# Shaping a minibinder against a tRNA methyltransferase

A phenylalanine on a helix near the target's N-terminus marks this site, alongside isoleucines, lysines and an arginine from the C-terminal region. The target is tRNA (guanosine(18)-2'-O)-methyltransferase from Flavobacteriaceae, and the design is an 89-residue helical minibinder.

Target sequence: MFDHDLLKYLEGFVSAQRRQRFEEVLQHRTKFLTVAIEDVYQLHNTSAVLRSCDAFGVQTLHVVEDRFGQRLDKNIAVGAEQWVDVSRYPSSAECMARLRNEGYQIVATTPHTDSCLLEDFSLDKKTALFFGTEKEGLSETVIEQADAHLKIPMVGFSESLNISVSAAIVLQELTHRLRKSDLRWQLTADEILQKRLDWTKKSIKNVEKIIERFAPGPK

Starting binder sequence: MYKQAQFLLFEIIQLEEDDFKKVDAAFEREAGKVSKRVQKVAESAIKARQAGPDEDDKYFRLTMDYHESLSDDEVEELYNLLKKIFEAI

Modelled complex:
């Protein structure tokens, strides 16, 4: 059961302007579209993709194979890690299985000639977009198991883009389409309440110690 | 009254700079009118607000320890002080 009393208490510590901004931003958030990245080597790419998720309203980011405990580059993320939910996975197979269990189709972004062009891609069901590194692309596992393949059309000599650039292009286009659609892309009321509480907590210094004194002791 | 005072102490810690300056100035004017034990609680909350990331936790803990040590009469005195200094914003 959601603790409405705790939320009301904690909201007393943030300004009305901050509370209003949370509400405005949450109106534009979506879990209908989500992003997964296979990035075991370049932490700055993860931070840049996370910033794009925040900027375009994608609430969740999925990170595969974090053998070295990925750190977000704060200069690139510009604080965006506070507002986007990050999940970590030991393998792409586990990530895809979890996402399929949550109702997502798996879409691999790859420049392969058989890939659907971004302009032709139909966004009519919950979609998880997988991006790989510029140098190695997506793993064979993801490419072979994906439900669809997507590419950004290119007309120059370059045949690939940096992962963060690719993600931003695809996210801007697809979230724009999503917001104009009749699909139920918005967060549910329960999801909004959970995020309001989470973001309010993140705005308060010493919040855990304050919460201890509001709801004394564990069960 | 204990929890009401506690809430205002937590609120001092969260204040944005302009409001904090007003509350801090009001505290300087009113501090001499209350007992030293009550002064110490409010002063430690002000220090917790001013402190950097590694030191604010220390002053938060001191504020709570001092507040928890107060008698019922001292808690009332603290609450009245806090209400008074918050009138500045």
């Amino acid at each position: 059961m959601f603790d409405h009393d705790l939320l009301k208490y904690l909201e007393g510590f943030v300004s009305a302007q901050r509370r209003q901004r949370f509400e405005e931003v949450l109106q534009h958030r979506t879990k209908f579209l989500t992003v997964a990245i296979e990035d075991v080597y370049q932490l700055h790419n993860t931070s840049a993709v996370l910033r794009s998720c925040d900027a375009f309203g994608v609430q969740t980011l999925h990170v595969v194979e974090d053998r070295f405990g990925q750190r977000l580059d704060k200069n690139i993320a510009v604080g965006a890690e506070q507002w986007v939910d990050v999940s970590r996975y030991p393998s792409s197979a586990e990530c895809m299985a979890r996402l399929r269990n949550e109702g997502y189709q798996i879409v691999a972004t790859t420049p392969h000639t058989d890939s659907c062009l971004l302009e032709d891609f139909s966004l009519d069901k919950k979609t998880a977009l997988f991006f790989g590194t510029e140098k190695e692309g997506l793993s064979e596992t993801v490419i072979e198991q994906a439900d669809a393949h997507l590419k950004i059309p290119m007309v120059g000599f370059s045949e690939s883009l940096n992962i963060s650039v690719s993600a931003a292009i695809v996210l801007q286009e697809l979230t724009h389409r999503l917001r104009k659609s009749d699909l139920r892309w918005q967060l549910t009321a329960d999801e909004i309440l959970q995020k309001r509480l989470d973001w309010t907590k993140k705005s308060i210094k010493n919040v855990e110690k304050i919460i201890e004194r509001f709801a004394p002791g564990p069960k | 009254m204990y929890k009401q005072a506690q809430f205002l102490l937590f609120e001092i810690i969260q204040l944005e700079e302009d409001d904090f300056k007003k509350v801090d100035a009001a505290f300087e004017r009113e501090a001499g009118k209350v007992s030293k034990r009550v002064q110490k609680v409010a002063e430690s909350a002000i220090k917790a607000r001013q402190a950097g990331p590694d030191e604010d936790d220390k002053y938060f803990r001191l504020t709570m320890d001092y507040h928890e040590s107060l008698s019922d009469d001292e808690v009332e005195e603290l609450y009245n002080l806090l209400k008074k200094i918050f009138e500045a914003i």

The binder's first helix sets Phe7, Phe10 and Gln14 against target Phe13, while its fourth helix faces target Lys205, Lys209 and Arg213. All structures and binding outcomes here are computed predictions, not measurements. Mutations are always in the binder, and residues numbered above 200 always belong to the target.

## 1. F7T and Q14V

What do F7T and Q14V do to the starting design? Predicted binding is far weaker. In helix 1, Phe7 rests against target Tyr9, Gly12 and Phe13, while Gln14 hydrogen-bonds to the Lys205 backbone. Threonine offers less surface and valine's side chain cannot make that bond, but the variant has no reliable modelled position, so these explanations are inferences.

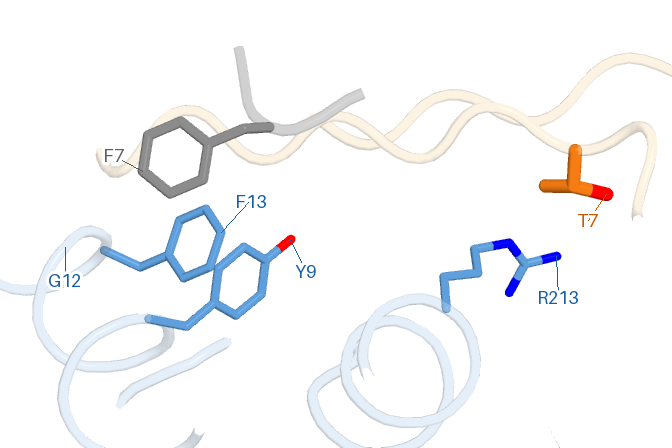
F7T overlaid on the earlier pose near target Tyr9, Gly12 and Phe13, with the old side chain gray, the new one orange and target residues blue. The close-ups each come from a single predicted structure, whose polar contacts are dashed; the discussion ignores those that don't recur across predictions.

## 2. Q14V and M64Y

How does Q14V fare alongside M64Y? The calculation strongly disfavors the pair. Gln14 ordinarily touches target Phe13, Ile204 and Lys205, and Met64 in helix 4 leans on Arg213. A missing hydrogen bond or a bulky tyrosine could be responsible, but no dependable complex emerges.

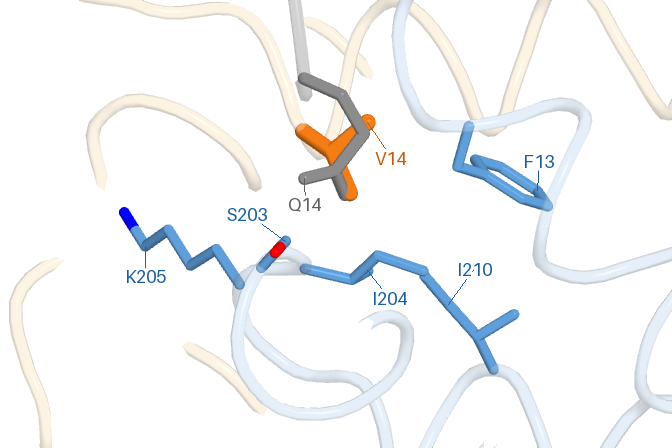
Q14V beside target Phe13, Ile204 and Lys205.

## 3. F10L and R49W

What follows from F10L with R49W? They are predicted to weaken binding greatly. Binder Phe10 lies among target Phe13, Ile210 and Arg213, whereas Arg49 in helix 3 only grazes Lys205. Losing the central ring seems the likelier cause, although the mutations are not separated and the variant's placement is uncertain.

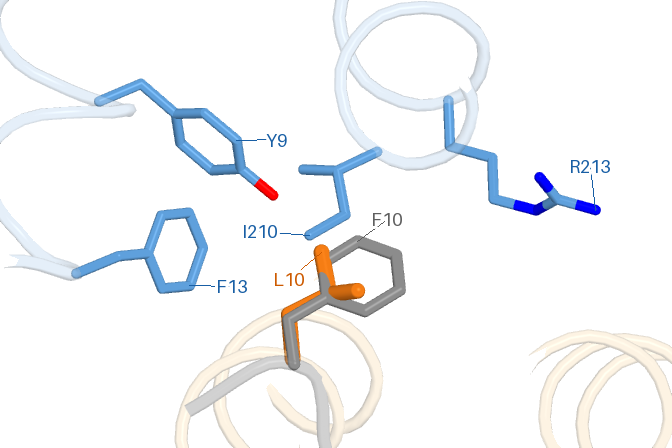
F10L overlaid on the earlier pose, with target Phe13, Ile210 and Arg213.

## 4. F60S and R61W

How does helix 4 respond to F60S and R61W? The pair is predicted to be highly deleterious. Phe60 covers target Asn206, Lys209 and Ile210, and Arg61 sits near the similarly charged Lys209. Shrinking the ring to serine may cost more than any relief of repulsion, though the new contacts cannot be modelled with confidence.

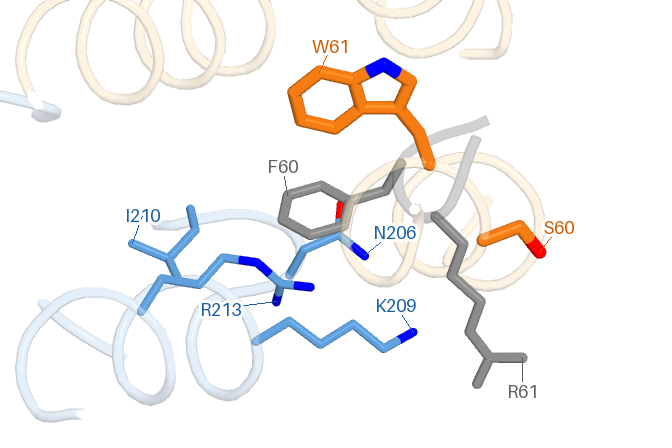
F60S and R61W overlaid on the earlier pose, with target Asn206, Lys209 and Ile210.

## 5. E11K and E68D

What is the effect of E11K and E68D? Predicted binding is far stronger, and this variant becomes the running best, carrying both forward. In helix 4, Glu68 hardly meets target Arg213, but the shorter Asp68 forms a salt bridge with it. Binder Tyr2 and Gln6 also gain hydrogen bonds to that arginine.

In helix 1, Glu11 lies against target Phe13, while Lys11 only brushes it and Gly12. Binder Asp56 loses its salt bridge to Lys205. The polar network around Arg213 plausibly explains the gain, but neither mutation is tested alone.

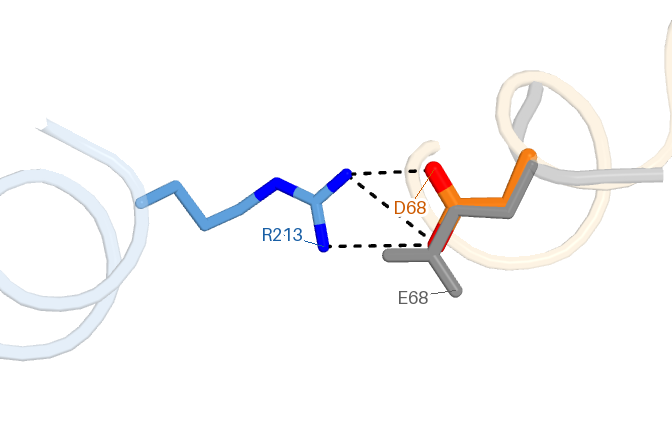
E68D beside target Arg213.

## 6. F10D and F60Y

Where do F10D and F60Y rank against the new running best? They are heavily disfavored by the calculation. Asp10 still touches target Phe13 and Ile210 and forms a salt bridge with Arg213. Tyr60 hydrogen-bonds to that arginine but leaves Ile210. Meanwhile, binder Tyr2, Lys3 and Gln6 lose their hydrogen bonds to Arg213, suggesting that new polar partners can disrupt an existing network.

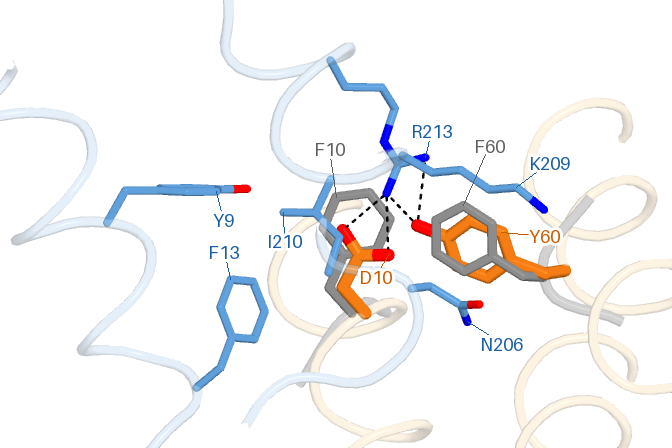
F10D and F60Y among target Phe13, Lys209, Ile210 and Arg213.

## 7. F10M and D57Q

What happens with F10M and D57Q? The pair is predicted to weaken binding. Met10 keeps the ring's neighbors, target Phe13, Ile210 and Arg213, as suits a flexible nonpolar chain. In helix 4, Gln57 gives up aspartate's salt bridge to Lys209 and merely skims Asn206. Binder Ile13, Ala48 and Asp56 also lose contact with Lys205, so the cost may be distributed.

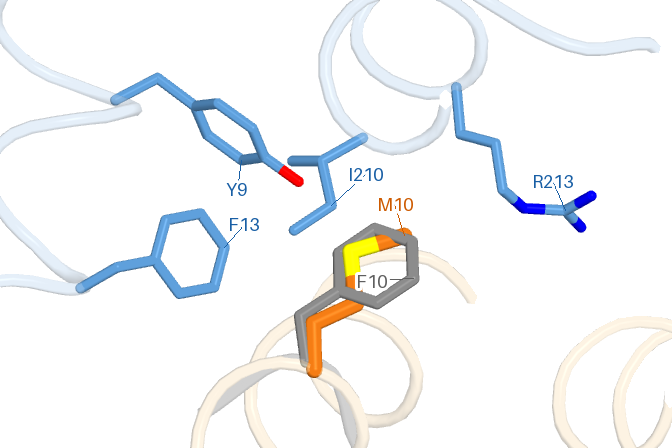
F10M near target Phe13, Ile210 and Arg213.

## 8. D56V and F60Y

How do D56V and F60Y compare with the running best? Predicted binding is much weaker. Asp56 lies against target Lys205, whereas Val56 only grazes Asn206, and binder Ala48 loses its backbone hydrogen bond to Lys205. Tyr60 retains the ring's packing and adds a hydrogen bond to the Lys209 backbone. Either the looser hold on Lys205 or the added hydroxyl could be costly.

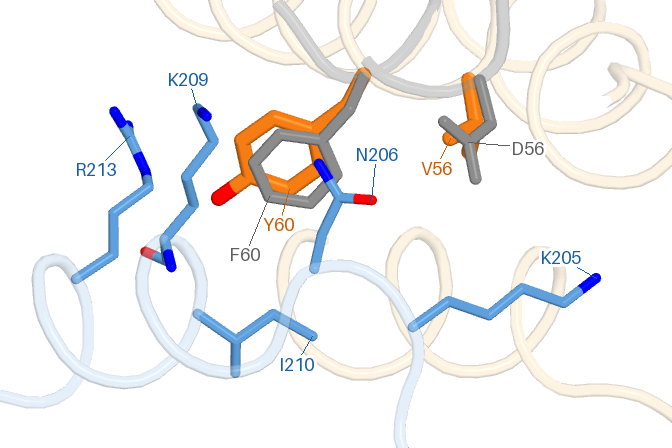
F60Y and D56V with target Lys205, Asn206, Lys209 and Ile210.

## 9. Y2Q and Q6Y

What if Y2Q and Q6Y exchange side chains in helix 1? The exchange is predicted to be deleterious. Tyr6 preserves glutamine's packing and hydrogen bond with target Arg213. Gln2, however, loses tyrosine's bond to Arg213 and most of its contact with Lys219, and binder Lys3 releases the Arg213 backbone. The arrangement of these polar groups appears to matter.

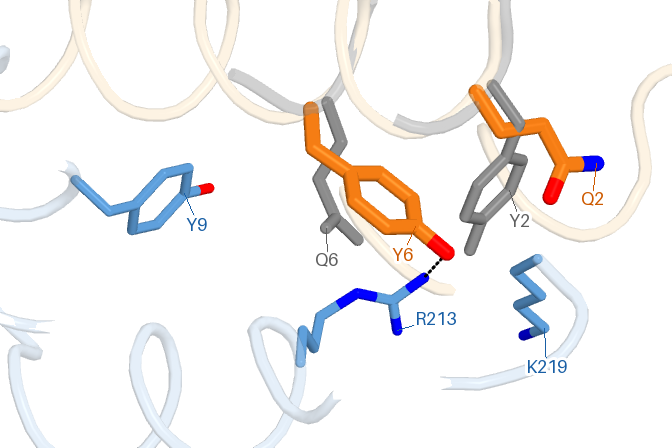
Q6Y and Y2Q near target Tyr9, Arg213 and Lys219.

## 10. F10Y and F60Q

What comes of F10Y with F60Q? The calculation disfavors them by a wide margin. Both original rings touch target Ile210, and more polar replacements may suit that nonpolar side chain poorly. The variant yields no trustworthy pose with which to check this.

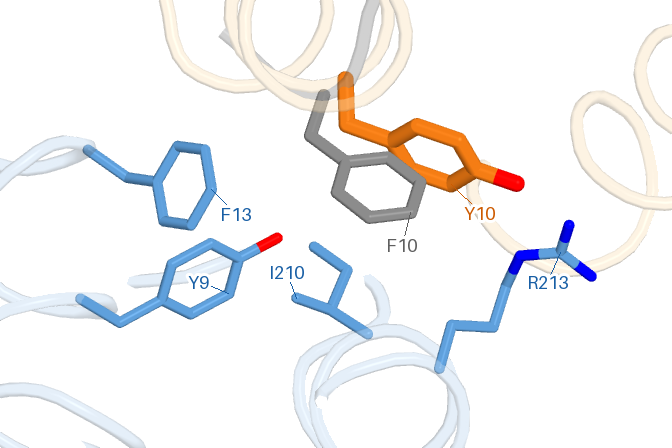
F10Y overlaid on the earlier pose beside target Phe13, Ile210 and Arg213.

## 11. F10D and E17K

How does F10D behave when paired with E17K? Predicted binding is again far weaker. Position 17, in helix 2, has no lasting target contact with either side chain, which points toward Asp10. As in trial 6, it pairs with target Arg213 while binder Tyr2, Lys3 and Gln6 lose their bonds there. A salt bridge seems poor compensation for placing charge beside target Phe13 and Ile210.

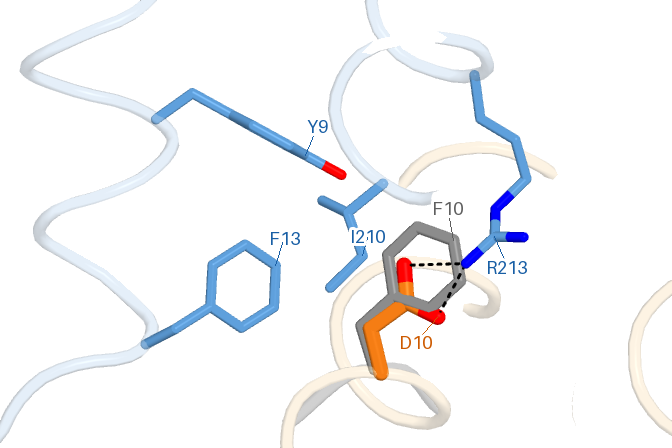
F10D among target Tyr9, Phe13, Ile210 and Arg213.

## 12. A48N and R61D

What do A48N and R61D change? They are predicted to strengthen binding, and both join the running best. In helix 3, Asn48 keeps alanine's backbone hydrogen bond to target Lys205 and adds a bond to Asn206. In helix 4, Asp61 replaces a like-charge encounter with a salt bridge to Lys209.

Binder Asp57 trades its own Lys209 salt bridge for packing there and a hydrogen bond to Asn206, while the Ala51 backbone gains a bond to Lys205. Charge matching and hydrogen bonding may both contribute.

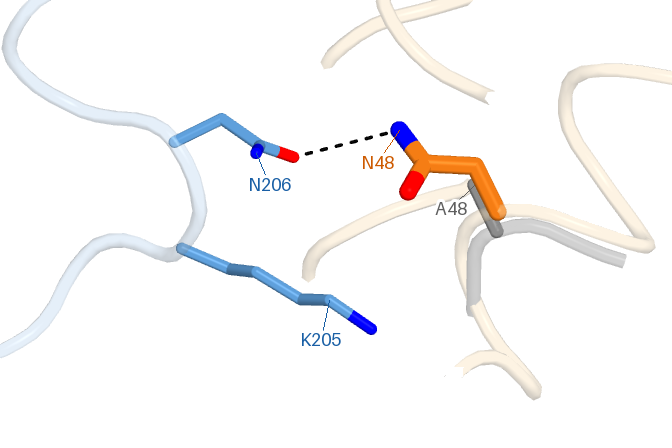
A48N beside target Lys205 and Asn206.

## 13. Q14W and F60T

How does this running best take Q14W and F60T? The combination is predicted to be severely deleterious. Tryptophan may crowd the space where Gln14 bonds to the target's Lys205 backbone, and threonine probably cannot match Phe60's reach across Asn206, Lys209, Ile210 and Arg213. The variant's binding position is unresolved.

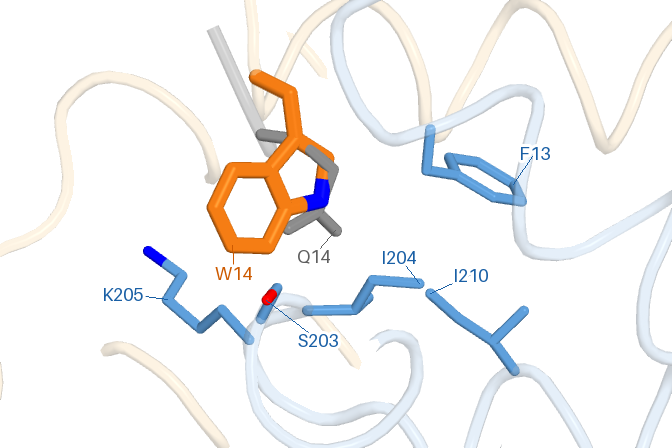
Q14W near target Phe13, Ile204 and Lys205.

## 14. Q4E and F7Y

What results from Q4E and F7Y? They are predicted to be neutral, and neither is kept. Position 4 makes no persistent target contact before or after. Tyr7 stays against target Tyr9 and Phe13, though no longer Gly12, suggesting that this part of helix 1 accepts either aromatic ring.

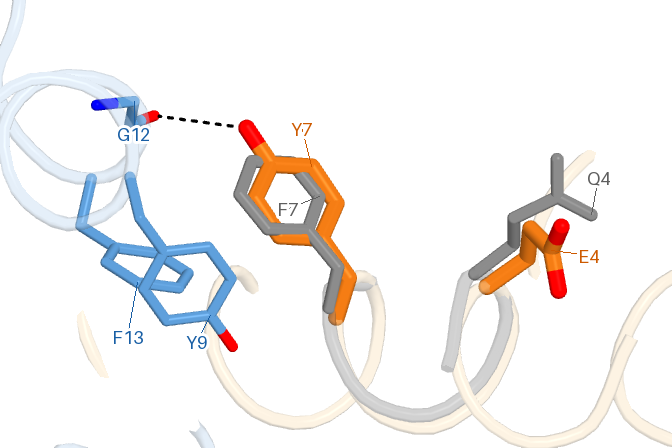
F7Y and Q4E with target Tyr9, Gly12 and Phe13.

## 15. Q14L and D57Q

Where do Q14L and D57Q leave the design? Predicted binding is weaker. Leu14 still fits against target Phe13, Ile204 and Lys205 but lacks glutamine's bond to the backbone. Gln57 remains against Lys209 without bonding to Asn206, and binder Asn48 loses its bonds to Lys205 and Asn206. New polar contacts from binder Gln6 and Asp56 apparently fail to compensate.

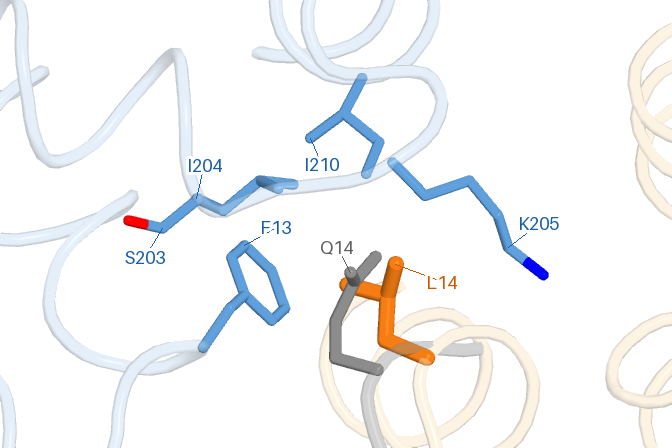
Q14L beside target Phe13, Ile204 and Lys205.

## The overall best design

The design from trial 12 ranks highest, carrying E11K, A48N, R61D and E68D, with predicted binding far stronger than at the start.

Final sequence: MYKQAQFLLFKIIQLEEDDFKKVDAAFEREAGKVSKRVQKVAESAIKNRQAGPDEDDKYFDLTMDYHDSLSDDEVEELYNLLKKIFEAI

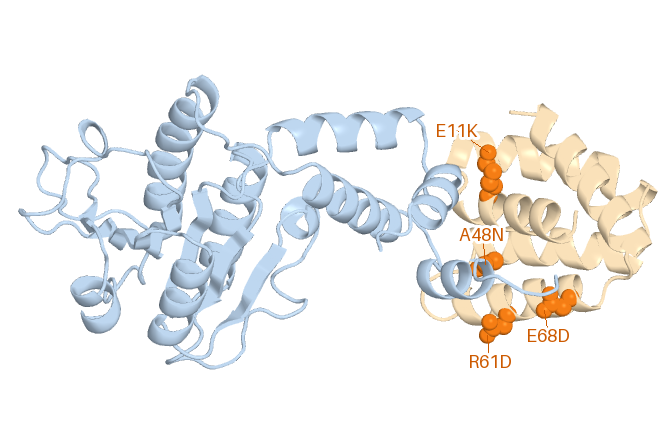
The final complex, with the target pale blue, the binder pale orange and side chains that differ from the start as orange spheres.

## What this target wants

The predictions favor an aromatic center: binder Phe10 and Phe60 around target Ile210, and phenylalanine or tyrosine at position 7 against target Tyr9 and Phe13. Beside it, they favor Gln14, which combines packing with a hydrogen bond to the Lys205 backbone.

Around this center, the favored binder side chains are polar or acidic: Asn48 and Asp57 for target Asn206, Asp61 for Lys209, and Gln6 and Asp68 for Arg213, with Tyr2 resting on Lys219. Because the mutations come in pairs, these individual roles remain inferences. The predictions argue against smaller or more polar residues at positions 10 and 60, nonpolar replacements at 14 and 56, and new bonds to Arg213 that displace its existing partners.